# Reading a nanobody interface, change by change

The target is a ubiquitin-like domain-containing protein from Kwoniella.

Target sequence: MSGCVDGPTFVEQVRLIFVDKTQNPTHKVWEGCISAYGQLSGIFQRWVDENHPGSPVGQYSFTLDSLQGQPLSGDETCKELDVHSGRKIFAIVWLG

Starting nanobody, numbered sequentially along the chain: QVQLVESGGGLVQAGGSLRLSCAASGSISGLLNMGWYRQAPGKQRELVAVISNFGLISYADSVEGRSTISSDNAKNTVYLQLSSLKPEDTAVYYCNAKKTYSGNRKDYDDYWGQGTQVTVSS

Predicted starting complex, target first:
Amino acid sequence: MSGCVDGPTFVEQVRLIFVDKTQNPTHKVWEGCISAYGQLSGIFQRWVDENHPGSPVGQYSFTLDSLQGQPLSGDETCKELDVHSGRKIFAIVWLG
Amino acid sequence: QVQLVESGGGLVQAGGSLRLSCAASGSISGLLNMGWYRQAPGKQRELVAVISNFGLISYADSVEGRSTISSDNAKNTVYLQLSSLKPEDTAVYYCNAKKTYSGNRKDYDDYWGQGTQVTVSS
Repeated sequence: MSGCVDGPTFVEQVRLIFVDKTQNPTHKVWEGCISAYGQLSGIFQRWVDENHPGSPVGQYSFTLDSLQGQPLSGDETCKELDVHSGRKIFAIVWLG
Repeated sequence: QVQLVESGGGLVQAGGSLRLSCAASGSISGLLNMGWYRQAPGKQRELVAVISNFGLISYADSVEGRSTISSDNAKNTVYLQLSSLKPEDTAVYYCNAKKTYSGNRKDYDDYWGQGTQVTVSS
């Protein structure tokens, strides 16, 4: 179940679910699509632009599946991580 | 150098509340965030709550809904209010600050307090 179904594309798309763990988020949950071969930094930036406009992306840390999940630098791709549509990325205040 | 001093720990009955304080002193310009971590015997240190220099706040799942982090910038002090305390919250609570001296968050140092014990009796 991709949720990225209305594009005429030959490139595999992955639908990711961002869970905002900051206090008082604009959207607690946000969904976006990225090429399976695209670096995650691109969708991190889109998430910030739509959910925390004006905030630098460096103010956040991103993890896969849970707050205690694999930290994501943004250099990874869904293909490298074997990540498929419906997976969650948790966004929290930057922790170093 | 930054000194962090925690206070407010102690023994409390389950269901009770505590307010922890962390006073920062010394060379405090360039602080990027301050936060609370805890470590129970035999467990890894874990995040409890963090507040950034932009005012962004995050909580660990284990305390979300029963903790509040806040700051008093005039006193360079960060507070953690814990309520509905459980025996599982028993731990040493440490204050942390991350400071940049270059303006780049990748060039930061960690500073830690000595910790304050919280013990929740059943």

Every structure and outcome here comes from a prediction model, with nothing measured in the lab.

## 1. N53F

In the starting design, our initial reference, the binder's CDR2 residue Asn53 only grazes target Gln59. What happens when it becomes phenylalanine?

Predicted affinity stays about level, so the reference stands. Phe53 finds no lasting partner. Binder Leu56 gains contacts with target Thr22 and Val93, while binder Ser52 and Phe54 lose theirs, and these shifts may cancel out.

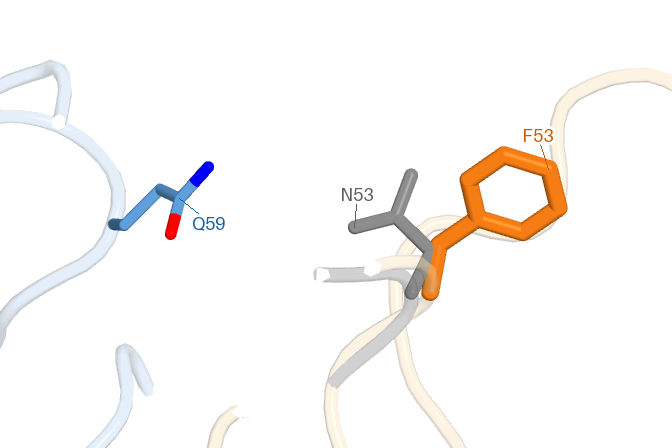
N53F near target Gln59, with the old side chain gray, the new one orange and target residues blue. Here and below, any dashes link polar atoms that lie close in one sampled model; the discussion ignores those that don't recur across predictions.

## 2. F54L

Next door, binder Phe54 rests against target Pro56 and Gln59. How does leucine compare with the ring?

Computed binding goes up, and F54L joins the reference. Leu54 keeps both partners, and binder Arg105 now also touches Gln59. A smaller hydrophobic group seems sufficient here.

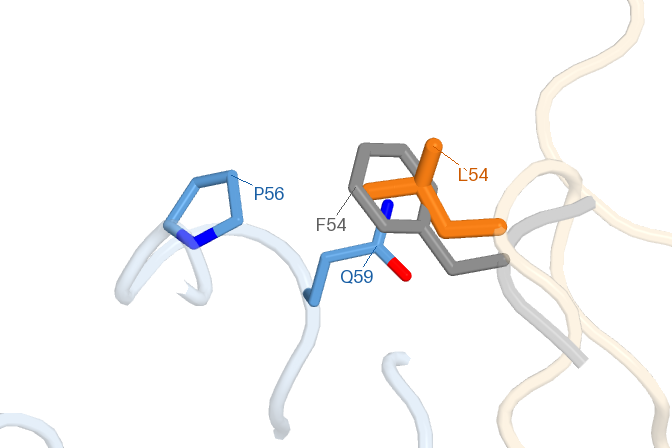
F54L with target Pro56 and Gln59.

## 3. S58T

Binder Ser58, in CDR2, hydrogen-bonds to the backbone of target Lys21 and Val93 and lies against Ile92 and Val93. What does threonine's extra methyl group do?

The change is computed to be favorable and is carried forward. Thr58 makes the same contacts. Its methyl probably fills space beside the hydrophobic strand residues, or steadies the hydroxyl for bonding.

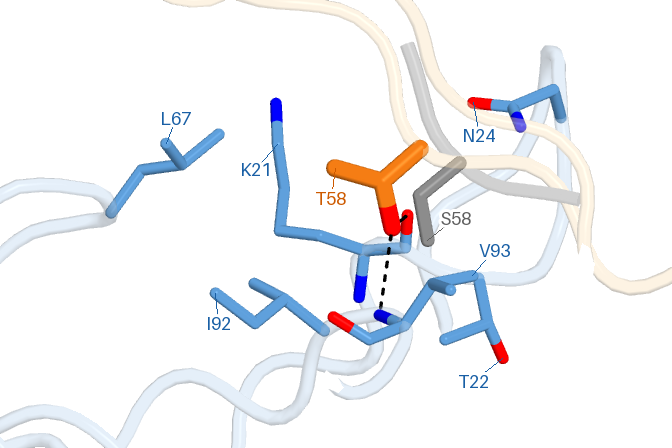
S58T among target Lys21, Ile92 and Val93.

## 4. T58R

Binder Thr58 now links the target's Lys21 loop to the strand carrying Ile92 and Val93. How does arginine fare there?

Predicted affinity falls sharply, and Thr58 stays. The model cannot place this variant reliably. A long, positive side chain probably lacks room in a site suited to a small hydroxyl.

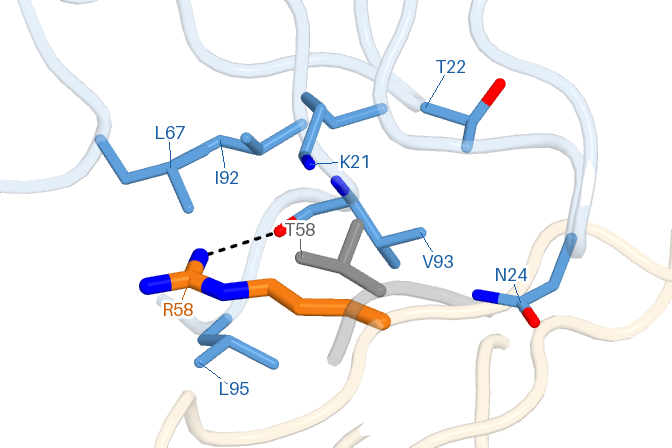
T58R with target Lys21, Ile92, Val93 and Leu95.

## 5. S52R

Binder Ser52, in CDR2, hydrogen-bonds to Gln59 in a target helix. What if arginine takes over?

Computed binding goes down steeply, leaving the reference unchanged. No dependable binding arrangement emerges. Arginine can donate hydrogen bonds too, so its bulk is a likelier obstacle.

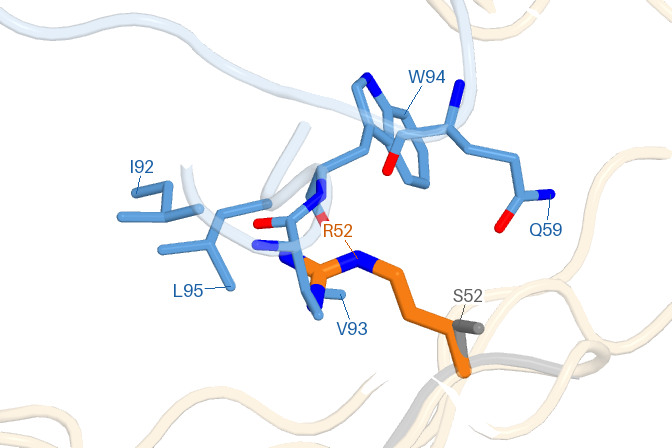
S52R laid onto the earlier design's pose, near target Gln59, Val93 and Trp94.

## 6. N53Y/Y59S

In the current reference, binder Asn53 hydrogen-bonds to target Gln59, and binder Tyr59 leans on target Asn24. What follows from adding a ring at one CDR2 position and removing one at the other?

The pair is computed to be unfavorable and is set aside. Tyr53 both bonds to and presses against Gln59, while Ser59 hydrogen-bonds to Asn24. That bond may not replace the lost aromatic surface, though the two changes cannot be separated.

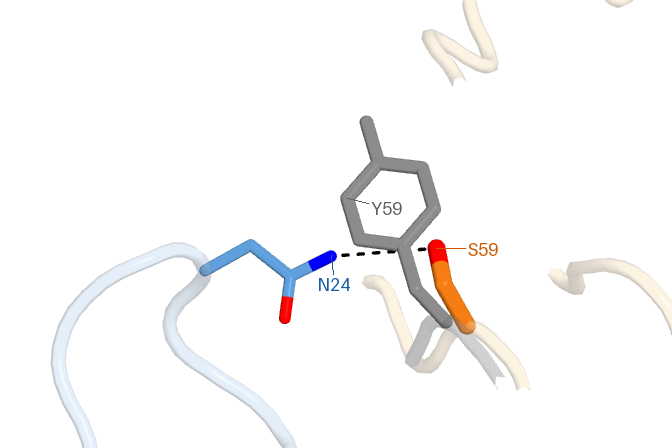
Y59S with target Asn24.

## 7. N33A/R105P

Binder Asn33, in CDR1, hydrogen-bonds to the backbone of target Trp94. Binder Arg105, in CDR3, bonds to the backbone of Gly58 and touches Gly58, Gln59 and Trp94. How do alanine and proline serve instead?

Predicted affinity falls a long way, and neither is kept. Both new residues touch Trp94, and binder Lys98 gains target Gly96, but both hydrogen bonds vanish. Nonpolar contact seems a poor substitute for them.

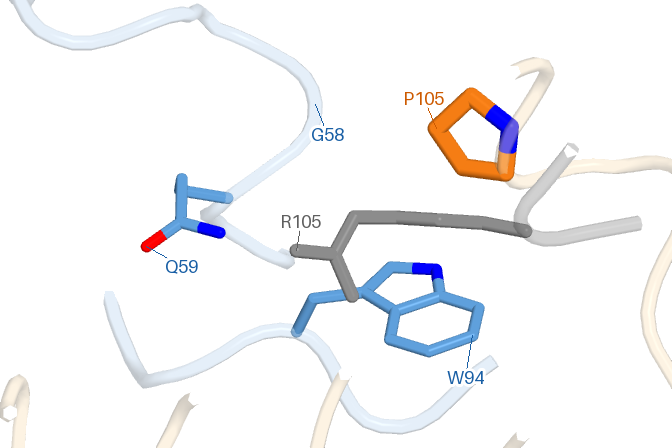
R105P with target Gly58, Gln59 and Trp94.

## 8. L32I/L54F

Binder Leu32, in CDR1, sits against target Trp94, and binder Leu54 against Gln59. What comes of moving the branch at 32 while restoring the ring at 54?

Computed binding goes up, making this the reference. Ile32 stays on Trp94, Phe54 covers Pro56 and Gln59, and binder Leu56 picks up target Thr22. Binder Ser52 and Asn53 lose their hydrogen bonds to Gln59, so those appear dispensable. Since leucine was preferred at 54 earlier, the gain may depend on Ile32 or on the surrounding sequence, but neither change is tested alone here.

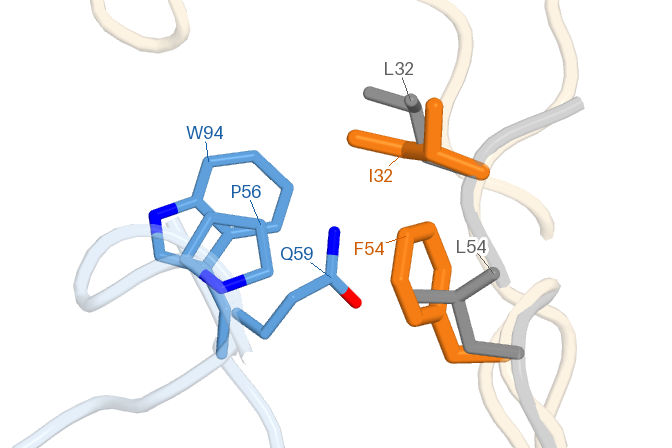
L32I/L54F with target Pro56, Gln59 and Trp94.

## 9. M34T/R105P

Binder Met34, in CDR1, has no lasting target contact, while Arg105 bonds to target Gly58 and touches Trp94. How does proline fare with a different companion change?

Predicted affinity falls, and the reference holds. Thr34 also stays clear of the target, and Pro105 retains only Trp94. Farther off, binder Ile57 moves its backbone bond from target Asn24 to Gln23. Both proline variants lose the Gly58 bond, a plausible shared cost, although Thr34 could also disturb the nanobody's core.

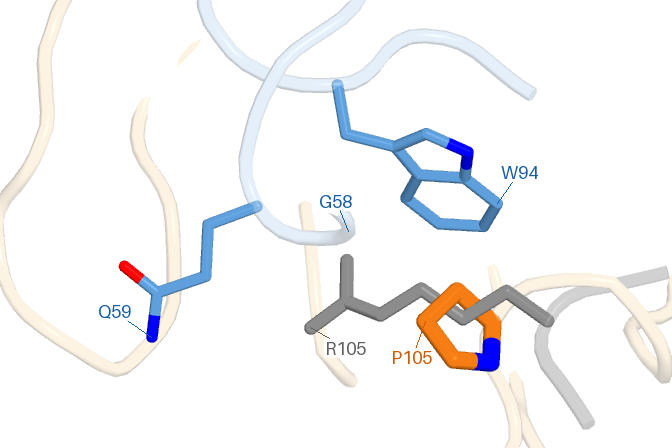
R105P beside target Gly58, Gln59 and Trp94.

## 10. I32L/T58N

Binder Ile32 touches target Trp94, and Thr58 bonds to the backbone of Lys21 and Val93. What do leucine and asparagine make of these sites?

The pair is computed to be strongly unfavorable and is dropped. Its placement on the target is uncertain. Leu32 was accommodated in earlier designs, so suspicion falls on Asn58, whose amide may not match the hydroxyl's geometry.

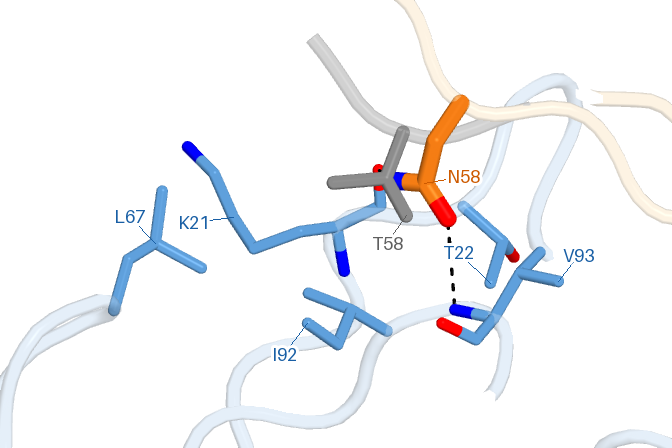
T58N with target Lys21, Ile92 and Val93.

## 11. S52W

Binder Ser52 now only brushes target Gln59 and Val93. What would tryptophan do here?

Computed binding goes down markedly, so serine remains. Trp52 reaches Gln59, Val93 and Trp94, but binder Phe54 leaves target Pro56, and binder Ile57 and Tyr59 leave Asn24. As with arginine, size is the likely problem: the new contacts seem to come at the price of displacing CDR2.

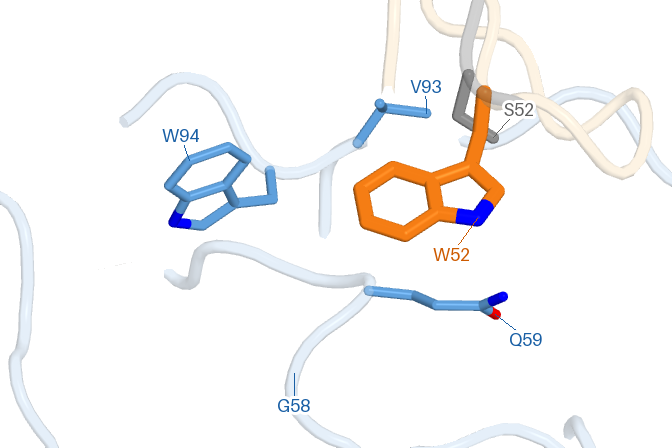
S52W with target Gln59, Val93 and Trp94.

## 12. G30S

Binder Gly30, in CDR1, makes no regular contact with the target. Does a serine there matter?

Predicted affinity falls, and glycine is retained. Ser30 finds no partner either, and framework Glu64 stops packing against target His27. The contacts offer no clear explanation; perhaps the loop benefits from glycine's backbone freedom.

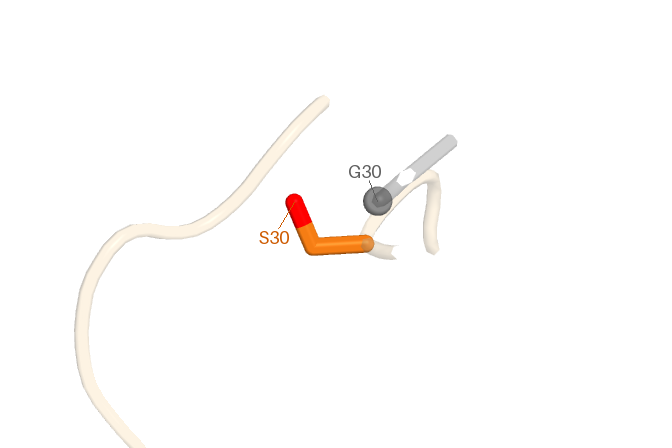
G30S, with no target residue close enough to be drawn.

## 13. L56I/Y59N

In CDR2, binder Leu56 nestles against target Thr22 and Tyr60, and Tyr59 against Asn24. How do isoleucine and asparagine compare?

Together they are computed to be highly unfavorable, and the reference stays. Ile56 keeps both partners and adds Gln59 and Val93, whereas Asn59 merely skims Lys21, Gln23 and Leu67. Losing the ring on Asn24 may be the cost, though isoleucine's shape could contribute.

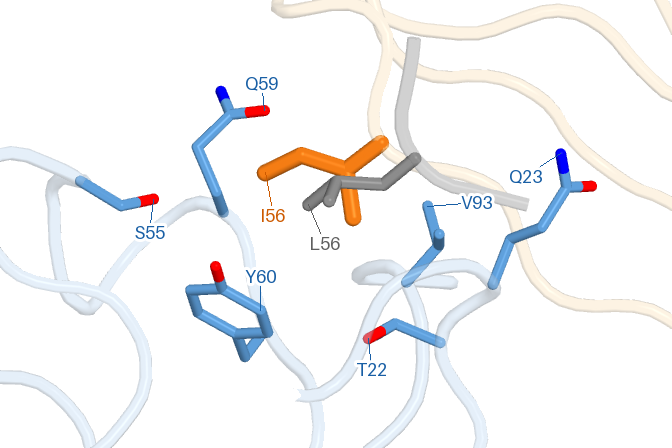
L56I with target Thr22, Gln59, Tyr60 and Val93.

## 14. T58S

Binder Thr58 bonds to target Lys21 and Val93 and packs beside Ile92. What does returning to serine do in this reference?

Predicted affinity falls substantially, so threonine stays. Ser58 keeps the same contacts, yet binder Leu56 loses target Thr22, Tyr59 loses Asn24, and Ile57 switches from Asn24 to Gln23. Together with trial 3, this isolates the methyl's predicted benefit, which may lie in seating the surrounding CDR2 segment.

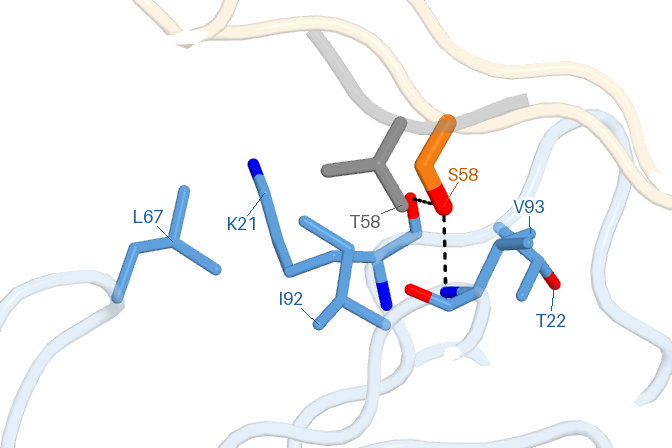
T58S with target Lys21, Thr22, Ile92 and Val93.

## 15. L56S/K98N

Binder Leu56 contacts target Thr22 and Tyr60, while Lys98, in CDR3, lies along Trp94 and Leu95. What happens with shorter polar residues at both?

Computed binding goes down heavily, and the pair is discarded. Ser56 and Asn98 make only glancing contacts. Both probably supply too little nonpolar surface; even lysine offers a stretch of hydrocarbon for packing. Their separate shares are unknown.

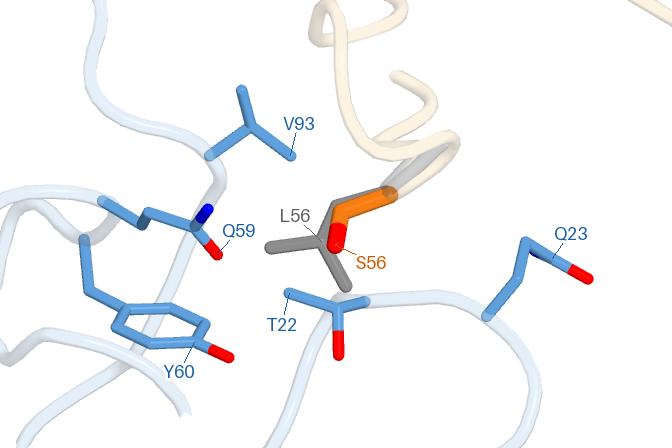
L56S with target Thr22, Gln59, Tyr60 and Val93.

## 16. L56P/T58I

Binder Leu56 packs against target Thr22 and Tyr60, and Thr58 bonds to Lys21 and Val93. How do proline and isoleucine fit this stretch?

Predicted affinity falls drastically, and the reference is kept. The model settles on no trustworthy complex. Isoleucine is branched like threonine but lacks its hydroxyl, and proline restricts the backbone, so either could be responsible.

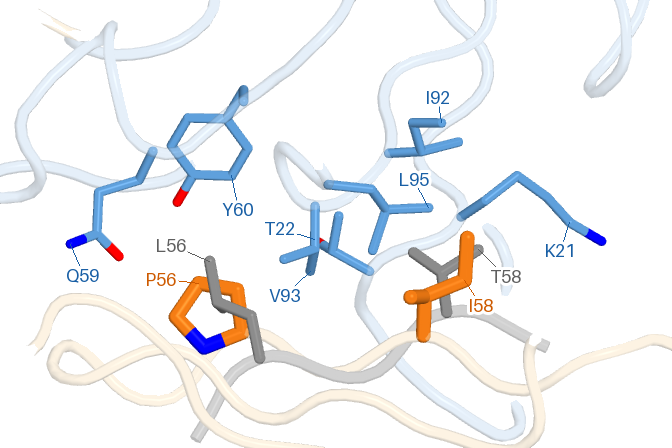
L56P/T58I with target Lys21, Thr22, Tyr60, Ile92 and Val93.

## 17. Y108L

Binder Tyr108, in CDR3, spans target Trp94 and Gly96. What does leucine do in its place?

The change is computed to be unfavorable and is not adopted. Leu108 touches only Trp94, and binder Lys98 loses its own contact with that residue. The broad ring probably both reaches Gly96 and supports Lys98.

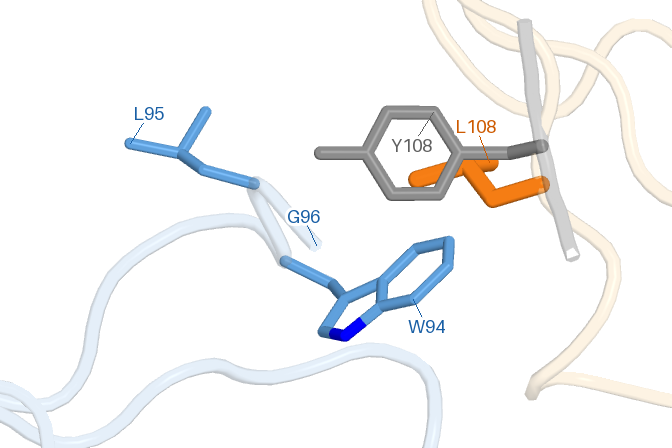
Y108L with target Trp94, Leu95 and Gly96.

## 18. L56Y/Y59D

Binder Leu56 meets target Thr22 and Tyr60, and Tyr59 meets Asn24. What results from a ring at 56 and an acid at 59?

Computed binding goes down by a wide margin, and the reference stands. No reliable pose is found. Tyr56 may crowd its site, while Asp59 replaces a packing surface with a charge; the trial cannot distinguish these effects.

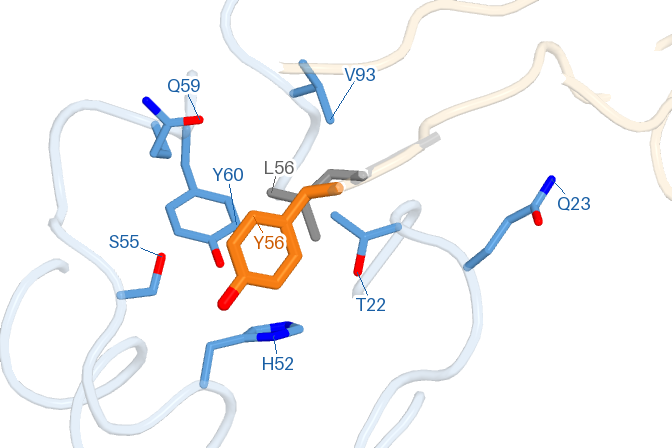
L56Y with target Thr22, Gln59, Tyr60 and Val93.

## What this target wants from a binder

The best design is the reference from trial 8, which differs from the start by L32I/S58T. Its predicted affinity is far higher than the start's, with moderate confidence in the modelled interface.

Final sequence: QVQLVESGGGLVQAGGSLRLSCAASGSISGLINMGWYRQAPGKQRELVAVISNFGLITYADSVEGRSTISSDNAKNTVYLQLSSLKPEDTAVYYCNAKKTYSGNRKDYDDYWGQGTQVTVSS

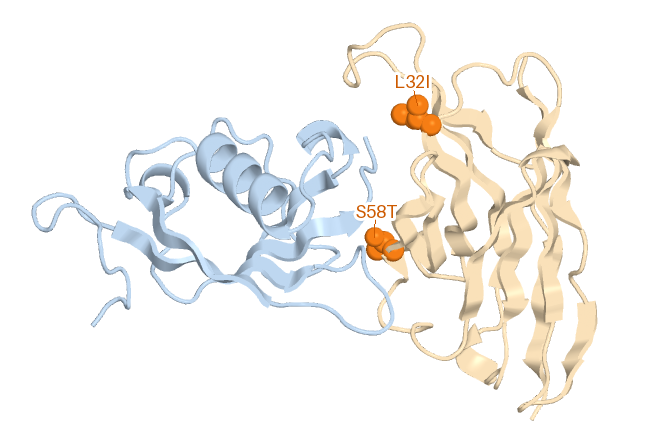
The whole final complex, with the target pale blue, the binder pale orange and side chains that differ from the start as orange spheres.

The predictions most clearly favor threonine at binder position 58, offering a hydroxyl to the backbone of target Lys21 and Val93 and a methyl near the hydrophobic strand. Around it, they favor a small residue at 52, leucine or phenylalanine at 54 against target Pro56 and Gln59, Leu56 against Thr22 and Tyr60, and Tyr59 against Asn24.

Target Trp94 is the other hub. The favored design surrounds it with binder Ile32, Lys98, Arg105 and aromatic Tyr108, while Asn33 bonds to its backbone and Arg105 to that of Gly58. Except for Tyr108, the evidence for these residues comes from paired changes, as it does for Leu56 and Tyr59. Binder Val50, against target Val93 and Leu95, and framework Asp61 and Glu64, in salt bridges with target Lys21, also feature in the interface but are untested.

The predictions argue against bulk at 52, any tested substitute for Thr58, leucine at 108 and serine at 30. More tentatively, they disfavor proline at 105 and short polar residues at 56, 59 and 98. Overall, they favor a close fit that preserves backbone hydrogen bonds over added contacts from larger side chains.